Side-chain changes in a minibinder against ribonuclease C2

The target is guanyl-specific ribonuclease C2 from Aspergillus clavatus.

Target sequence: DCDYTCGSHCYSASAVSDAQSAGYQLYSAGQSVGRSRYPHQYRNYEGFNFPVSGNYYEWPILSSGSTYNGGSPGADRVVFNDNDELAGLITHTGASGNGFVACSGW

Starting binder sequence: NLMIKMIKVFIIDTTIETLLFIRQILFVMIDILQKEQSKYKKGGKKYEKLEKKIKTHMKMVNMIEYTSTKLDEKGDKLDKQIERMLKAMQ

Here is the predicted structure of the unmutated complex.
Amino acid sequence: DCDYTCGSHCYSASAVSDAQSAGYQLYSAGQSVGRSRYPHQYRNYEGFNFPVSGNYYEWPILSSGSTYNGGSPGADRVVFNDNDELAGLITHTGASGNGFVACSGW
Amino acid sequence: NLMIKMIKVFIIDTTIETLLFIRQILFVMIDILQKEQSKYKKGGKKYEKLEKKIKTHMKMVNMIEYTSTKLDEKGDKLDKQIERMLKAMQ
Repeated sequence: DCDYTCGSHCYSASAVSDAQSAGYQLYSAGQSVGRSRYPHQYRNYEGFNFPVSGNYYEWPILSSGSTYNGGSPGADRVVFNDNDELAGLITHTGASGNGFVACSGW
Repeated sequence: NLMIKMIKVFIIDTTIETLLFIRQILFVMIDILQKEQSKYKKGGKKYEKLEKKIKTHMKMVNMIEYTSTKLDEKGDKLDKQIERMLKAMQ
């Protein structure tokens, strides 16, 4: 039933698409929101094998279904590239230390 | 206490701004190291030495990302508490 799963959080493809669209709109306008300034570059230290290339940007996706607009970013991120292609979903949930692990479904 | 919460938010905001400034410096340093690394054959001694430095800087970026996420969460909770307290004073 979940298209993607990050820890215990279930996301539909449409929820991911909506989050990605919101993040890319800000990216393309050179804008950011929140204390931690999202979206911002994700340098892929973890070495995920994303199906698309390019520079990557991370954007919060909220389990509530609301579009991130500042405030707590939560543990989960949509990663997209320069061309608004979905790279994947990653999460702090279940990661060792202060990194990310891949969410399932991509 | 409202004043204590407002002081905590100020500290959080200042800390995050400092961390983001450091992250920008780390991004610039990673770009410089990657450009230098591209001059050397993949798998060679100099290439691998630079790879280790790049990975160390990326690890520091991850530490900032995680710390900023946690501080942001705490700041958001305090923002909401402050908002509720201010509304109650009306």

All structures and binding changes described here are computational predictions, not measurements.

1. The binder receives phenylalanine in place of Asn62 and aspartate in place of Glu65. Asn62 touches target Tyr45 and Glu46, while Glu65 hydrogen-bonds to target Tyr38 and His40, pairs with Arg77 and lies against Phe100. The result is a far poorer predicted binder. Phe62 reaches target Glu46, Asn98 and Gly99, but Asp65 loses the glutamate's partners while staying near the negative target Glu58, probably an unfavorable exchange.

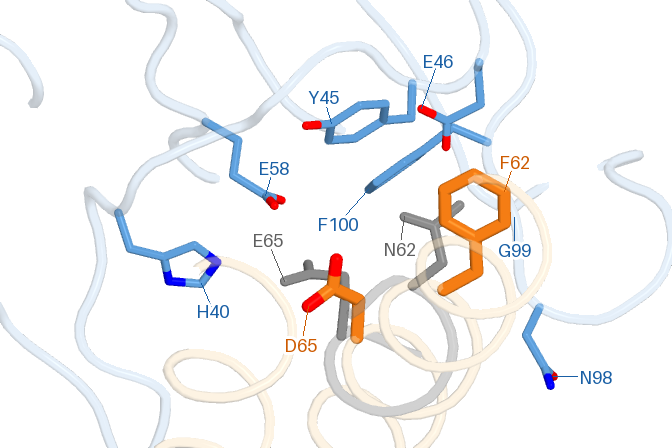
Aspartate at 65 and phenylalanine at 62 near target His40, Glu46 and Glu58, with old side chains gray, new ones orange and target residues blue. Here and below, any dashes link polar atoms that lie close in one sampled model; only those that persist from model to model count as bonds in the text.

2. Tryptophan goes in place of Gln34, which grazes target Arg43, and asparagine in place of Tyr66, which rests on target His92 and Asn98. The predicted effect is strongly negative. Asn66 hydrogen-bonds to Asn98 but leaves His92, and Trp34 adds little contact. Either mutation could be responsible.

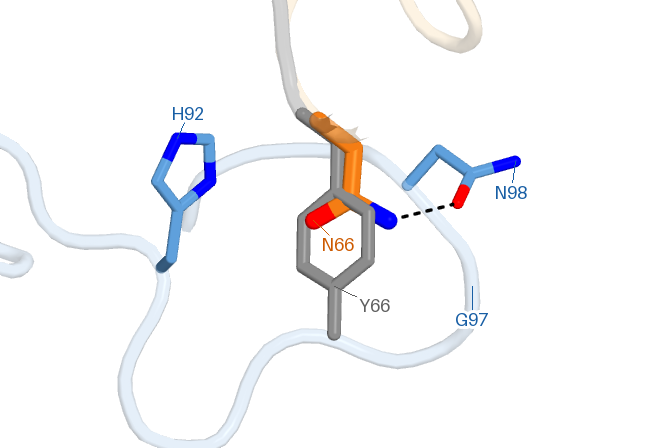
Asparagine in place of Tyr66, beside target His92 and Asn98.

3. This design has isoleucine in place of Lys55, a neighbor of target Tyr45, and tryptophan in place of Glu65, the partner of target Arg77. The pair is predicted to be severely damaging. No reliable bound arrangement emerges, though an indole may be too bulky for position 65.

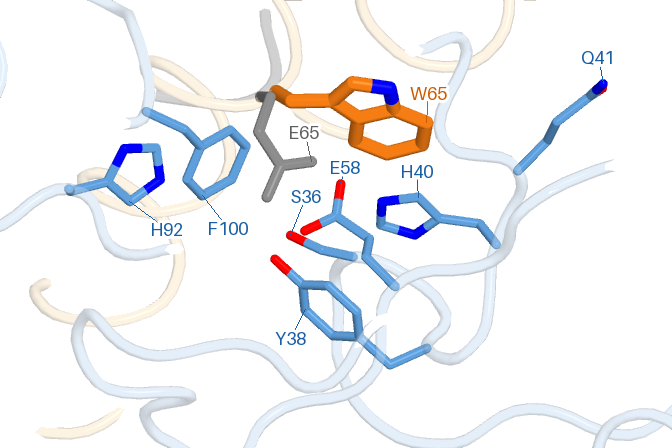
Tryptophan in place of Glu65, among target Tyr38, His40 and Phe100.

4. Methionine in place of Asn62 and threonine in place of Glu65 alter the partners of target Glu46 and Arg77, respectively. This is a much poorer predicted binder. Met62 meets target Tyr45 and Glu46 without a hydrogen bond, and Thr65 only brushes target His40 and Glu58. Lost polar bonds are the likely cost.

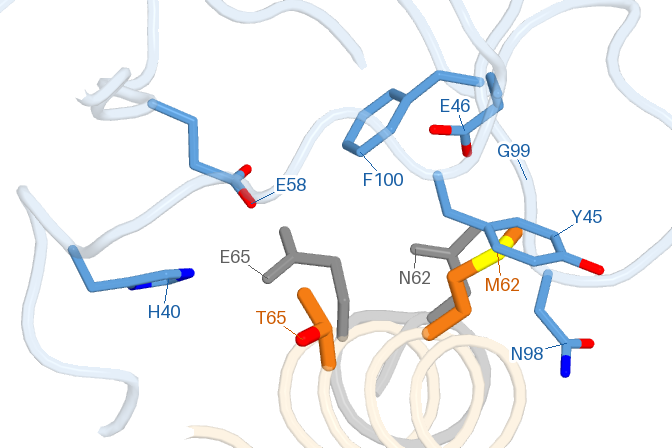
Methionine at 62 and threonine at 65, near target His40, Tyr45 and Glu46.

5. Tryptophan is put in place of both Leu20, which contacts target Ser36 and Arg37, and Asp72, which hydrogen-bonds to Ser36 and touches target Arg35 and Pro73. The mutations are predicted to be highly damaging. The binder cannot be placed with confidence, perhaps because two large rings crowd these loops.

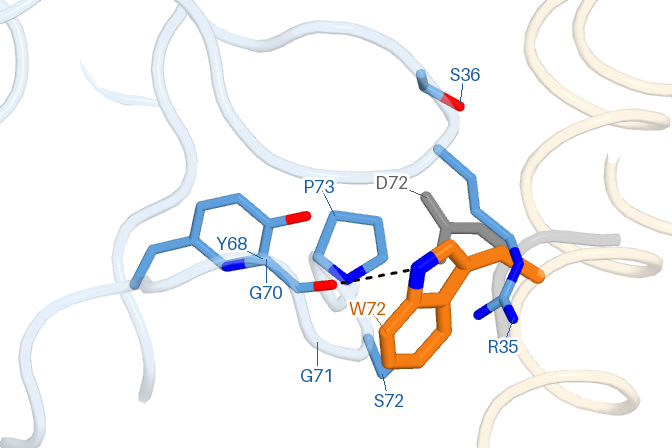
Tryptophan in place of Asp72, by target Arg35, Ser36 and Pro73.

6. The mutations are tyrosine in place of Met63, which touches target Asn98, and leucine in place of Asp76, which hydrogen-bonds to the backbone of target Ser72. Their predicted effect is sharply negative. Tyr63 hardly reaches Asn98, and Leu76 stays against target Gly71 and Ser72 without the bond. Binder Asn62 also releases target Tyr45 and Glu46, so several losses may contribute.

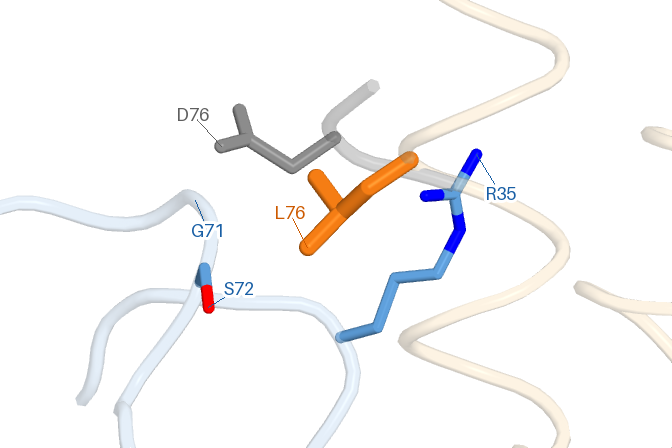
Leucine in place of Asp76, beside target Gly71 and Ser72.

7. Alanine in place of Asn62 and isoleucine in place of Glu65 change residues that hydrogen-bond to target Glu46, Tyr38 and His40. The design is a far poorer predicted binder. Ala62 merely grazes target Asn98, and Ile65 keeps only target Phe100, suggesting that this small hydrophobic contact cannot replace the polar network.

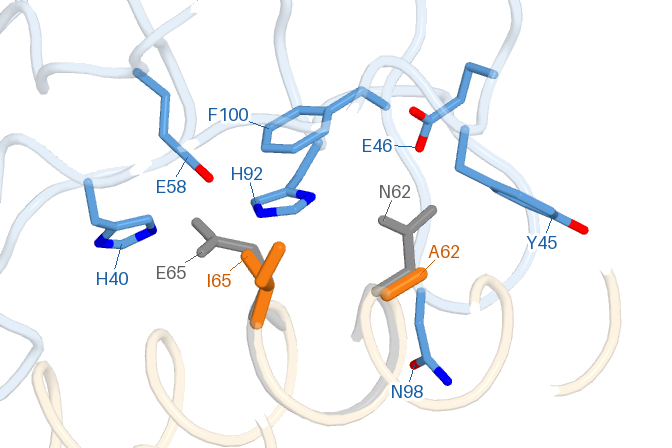
Isoleucine at 65 and alanine at 62, near target His40, Asn98 and Phe100.

8. Asparagine goes in place of Asp13, which forms a salt bridge with target Arg35, and threonine in place of Ser68, which hydrogen-bonds to target Ser36. The predicted effect is slightly positive, and this design replaces the start as the parent sequence. Asn13 hydrogen-bonds to Arg35, while Thr68 scarcely meets Ser36. These contacts do not explain the gain.

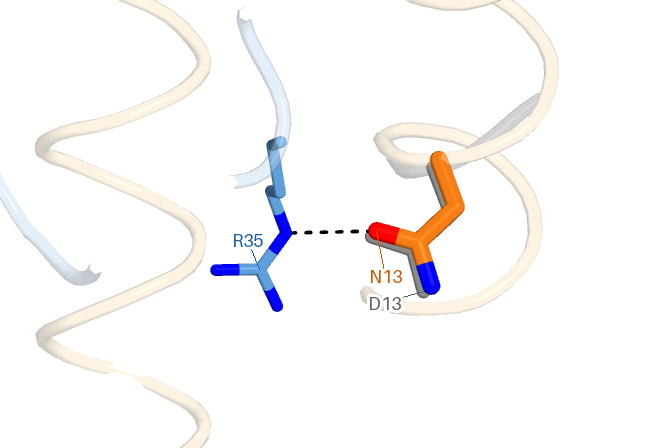
Asparagine in place of Asp13, facing target Arg35.

9. The parent sequence receives valine in place of Ile16, which lies against target Arg35, and lysine in place of Met63, now only grazing target Asn98. The pair is predicted to be slightly advantageous, and both mutations are carried forward. Each new residue makes much the same contact as the old, leaving the reason unclear.

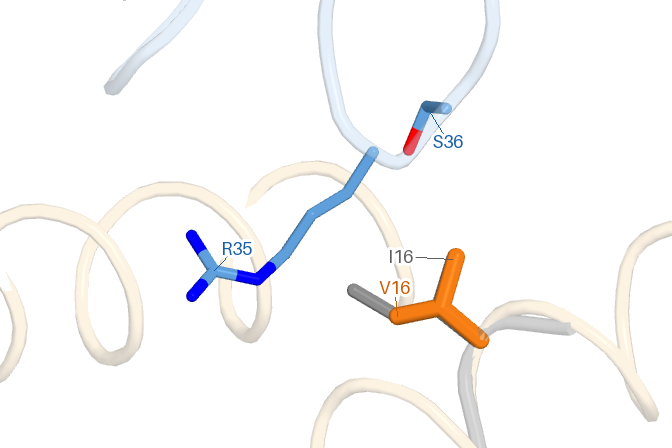
Valine in place of Ile16, near target Arg35 and Ser36.

10. Aspartate in place of Glu65 accompanies glycine in place of Tyr66. The glutamate bonds to target Tyr38, His40 and Arg77, and the tyrosine covers target His92 and Asn98. This is a poorer predicted binder than the parent sequence. Both positions lose nearly all their contacts, and glycine may also destabilize the helix.

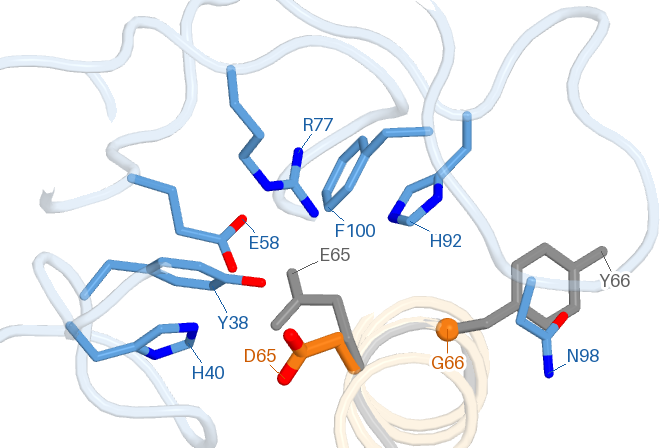
Aspartate at 65 and glycine at 66, near target His40, Arg77 and His92.

11. This design carries glutamine in place of Met58 and phenylalanine in place of Asn62. Both old residues touch target Tyr45, and Asn62 hydrogen-bonds to target Glu46. It is a better predicted binder and becomes the parent sequence. Gln58 stays on Tyr45, while Phe62 spans target Tyr45, Glu46, Asn98 and Gly99. Binder Arg23 trades target His40 for the Gln41 backbone and a salt bridge with Glu58, and binder Glu65 loses its hydrogen bonds to target Tyr38 and His40. Broader aromatic packing plausibly helps, although neither mutation is tested alone.

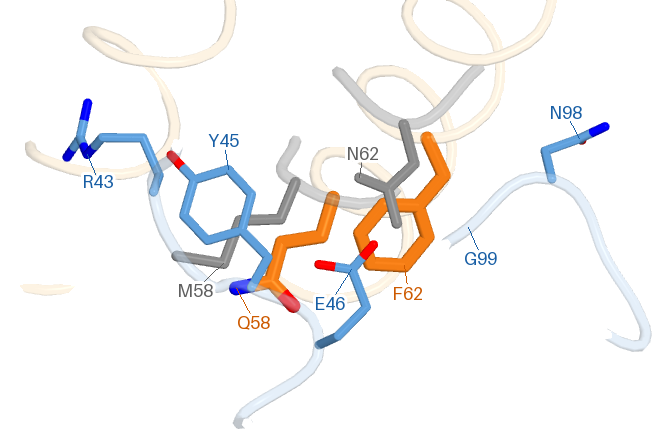
Phenylalanine at 62 and glutamine at 58, beside target Tyr45, Glu46 and Asn98.

12. Lysine goes in place of Met6, which has no consistent target contact, and aspartate in place of Glu65, which still meets target Arg77 and Phe100. The mutations are predicted to be tolerated, but bring no gain and are not kept. Asp65 loses both contacts. Position 65 may matter less once its hydrogen bonds are already gone. Phe62 alone cannot explain the tolerance, since design 1 also contains it.

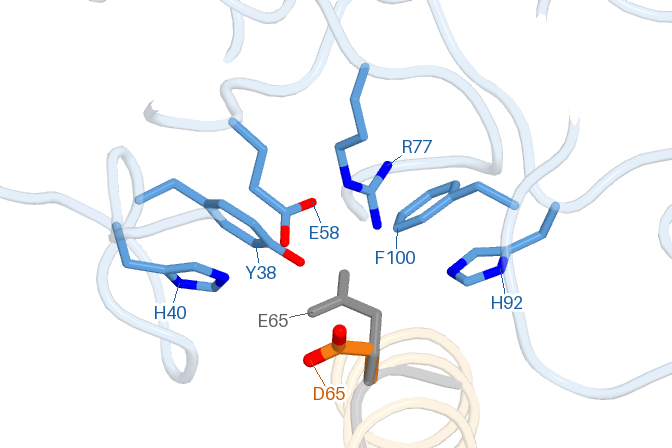
Aspartate in place of Glu65, near target Glu58, Arg77 and Phe100.

13. Valine in place of Ile30, a neighbor of target Tyr45, is combined with histidine in place of Tyr66, which contacts target His92 and Asn98. The predicted effect is about neutral, so the parent sequence stands. Val30 retains Tyr45 and His66 retains Asn98, while binder Glu65 picks up His92, possibly compensating for the smaller ring.

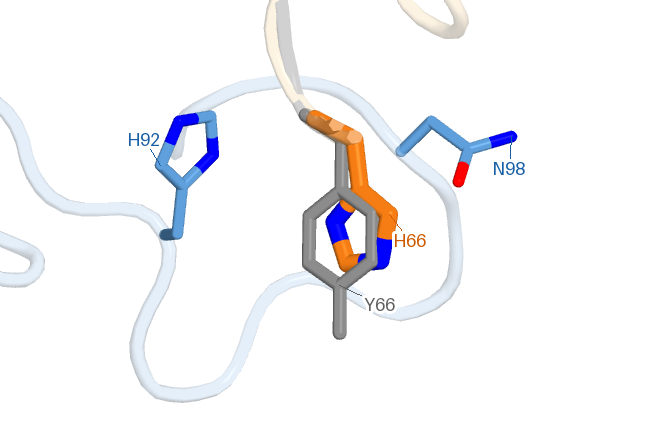
Histidine in place of Tyr66, beside target His92 and Asn98.

14. The binder takes lysine in place of Gln58, which touches target Tyr45, and proline in place of Lys63, now resting on target Asn98. It is neither a better nor a poorer predicted binder and is set aside. Lys58 keeps the Tyr45 contact, suggesting that various long side chains serve there. Pro63 hardly reaches Asn98, and the usual cost of proline in a helix is not evident.

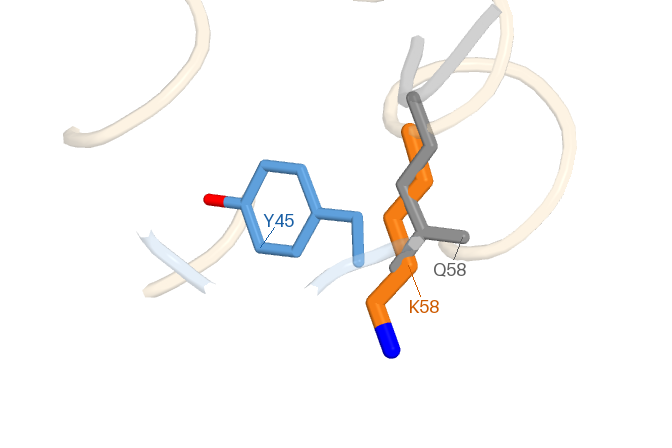
Lysine in place of Gln58, next to target Tyr45.

15. Methionine returns in place of Gln58, beside target Tyr45, with glutamine in place of Glu65, the partner of target Arg77. The pair is predicted to be tolerated, leaving the parent sequence unchanged. Met58 holds Tyr45, while Gln65 makes only glancing contacts. Relief of repulsion from target Glu58 might offset the lost salt bridge, although design 12 suggests that this bridge is now dispensable anyway.

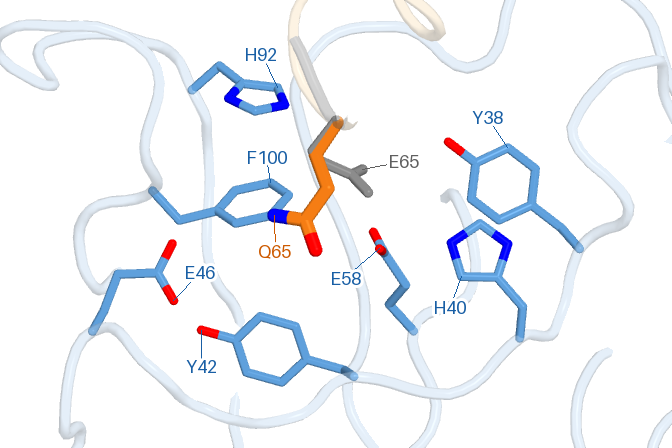
Glutamine in place of Glu65, among target Tyr42, Glu58 and Phe100.

16. Leucine goes in place of Tyr66, which lies on target His92 and Asn98, and glutamate in place of Gly75, which skims target Arg35. The predicted effect is negligible, and neither mutation is retained. Leu66 keeps His92. Glu75 gains a salt bridge with Arg35 as binder Asp79 loses its own, probably an even exchange.

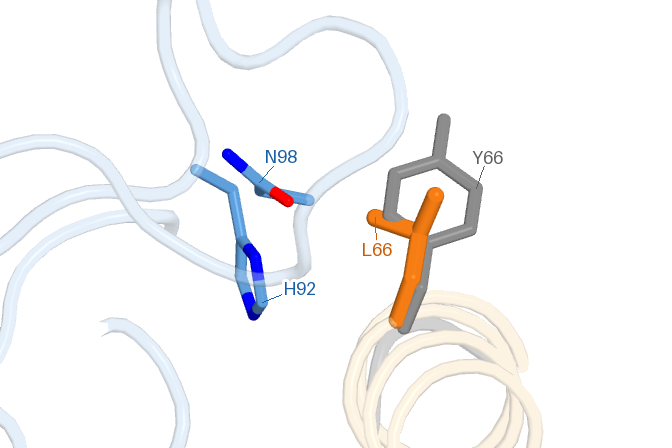
Leucine in place of Tyr66, by target His92 and Asn98.

17. Glutamine in place of Val16, which contacts target Arg35, comes with histidine in place of Glu65, which contacts target Arg77 and Phe100. The combination is predicted to be damaging. Gln16 adds a hydrogen bond to target Ser36, and His65 settles against target Tyr42 and Phe100. The ring may disturb its neighbors, since binder Arg23 loses target Glu58 and binder Tyr66 and Thr69 leave target His92.

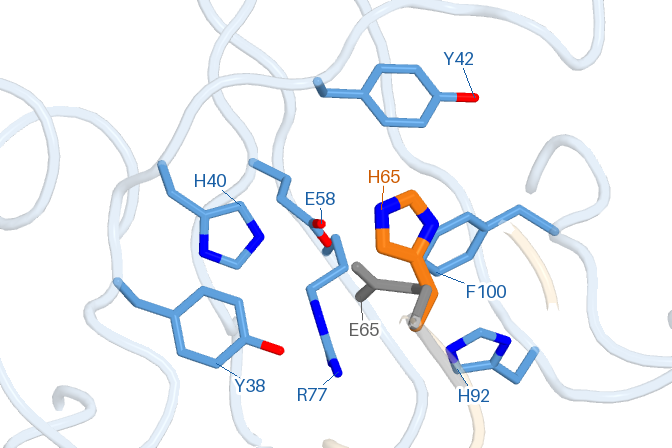
Histidine in place of Glu65, near target Tyr42, Arg77 and Phe100.

The best overall is design 11, a far better predicted binder than the start. It carries Asn13, Val16, Gln58, Phe62, Lys63 and Thr68.

Final sequence: NLMIKMIKVFIINTTVETLLFIRQILFVMIDILQKEQSKYKKGGKKYEKLEKKIKTHQKMVFKIEYTTTKLDEKGDKLDKQIERMLKAMQ

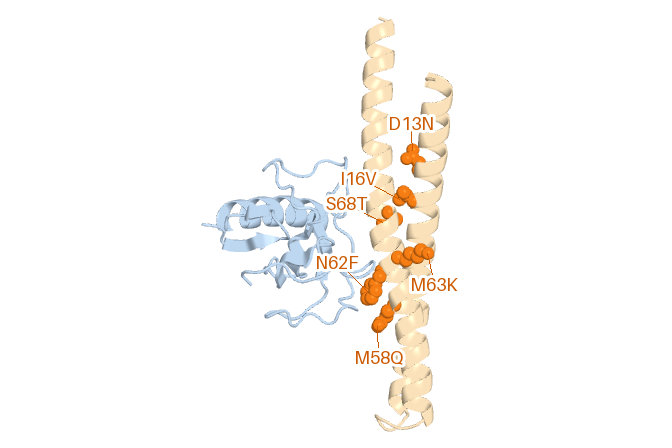
The final complex, with the target pale blue, the binder pale orange and side chains that differ from the start as orange spheres.

The predictions favor two helices laid mainly across the target's loops. On the first, binder Asn13, Val16, Glu17 and Leu20 meet target Arg35 to Arg37, binder Arg23 pairs with target Glu58, and binder Phe27, Ile30 and Asp31 cover target Arg43 and Tyr45. On the second, the favored combination has phenylalanine at 62, a long side chain at 58, and aspartates at 72 and 76 that hydrogen-bond to target Ser36 and Ser72.

Glutamate is the safest predicted choice at 65, where it joins binder Thr69 in engaging target Arg77, although the final design tolerates aspartate or glutamine. Position 66 accepts tyrosine, histidine or leucine. The predictions argue against tryptophan at 20 and 72, leucine at 76, asparagine or glycine at 66, and aromatic or beta-branched residues at 65, with the caution that each of these preferences rests on paired mutations.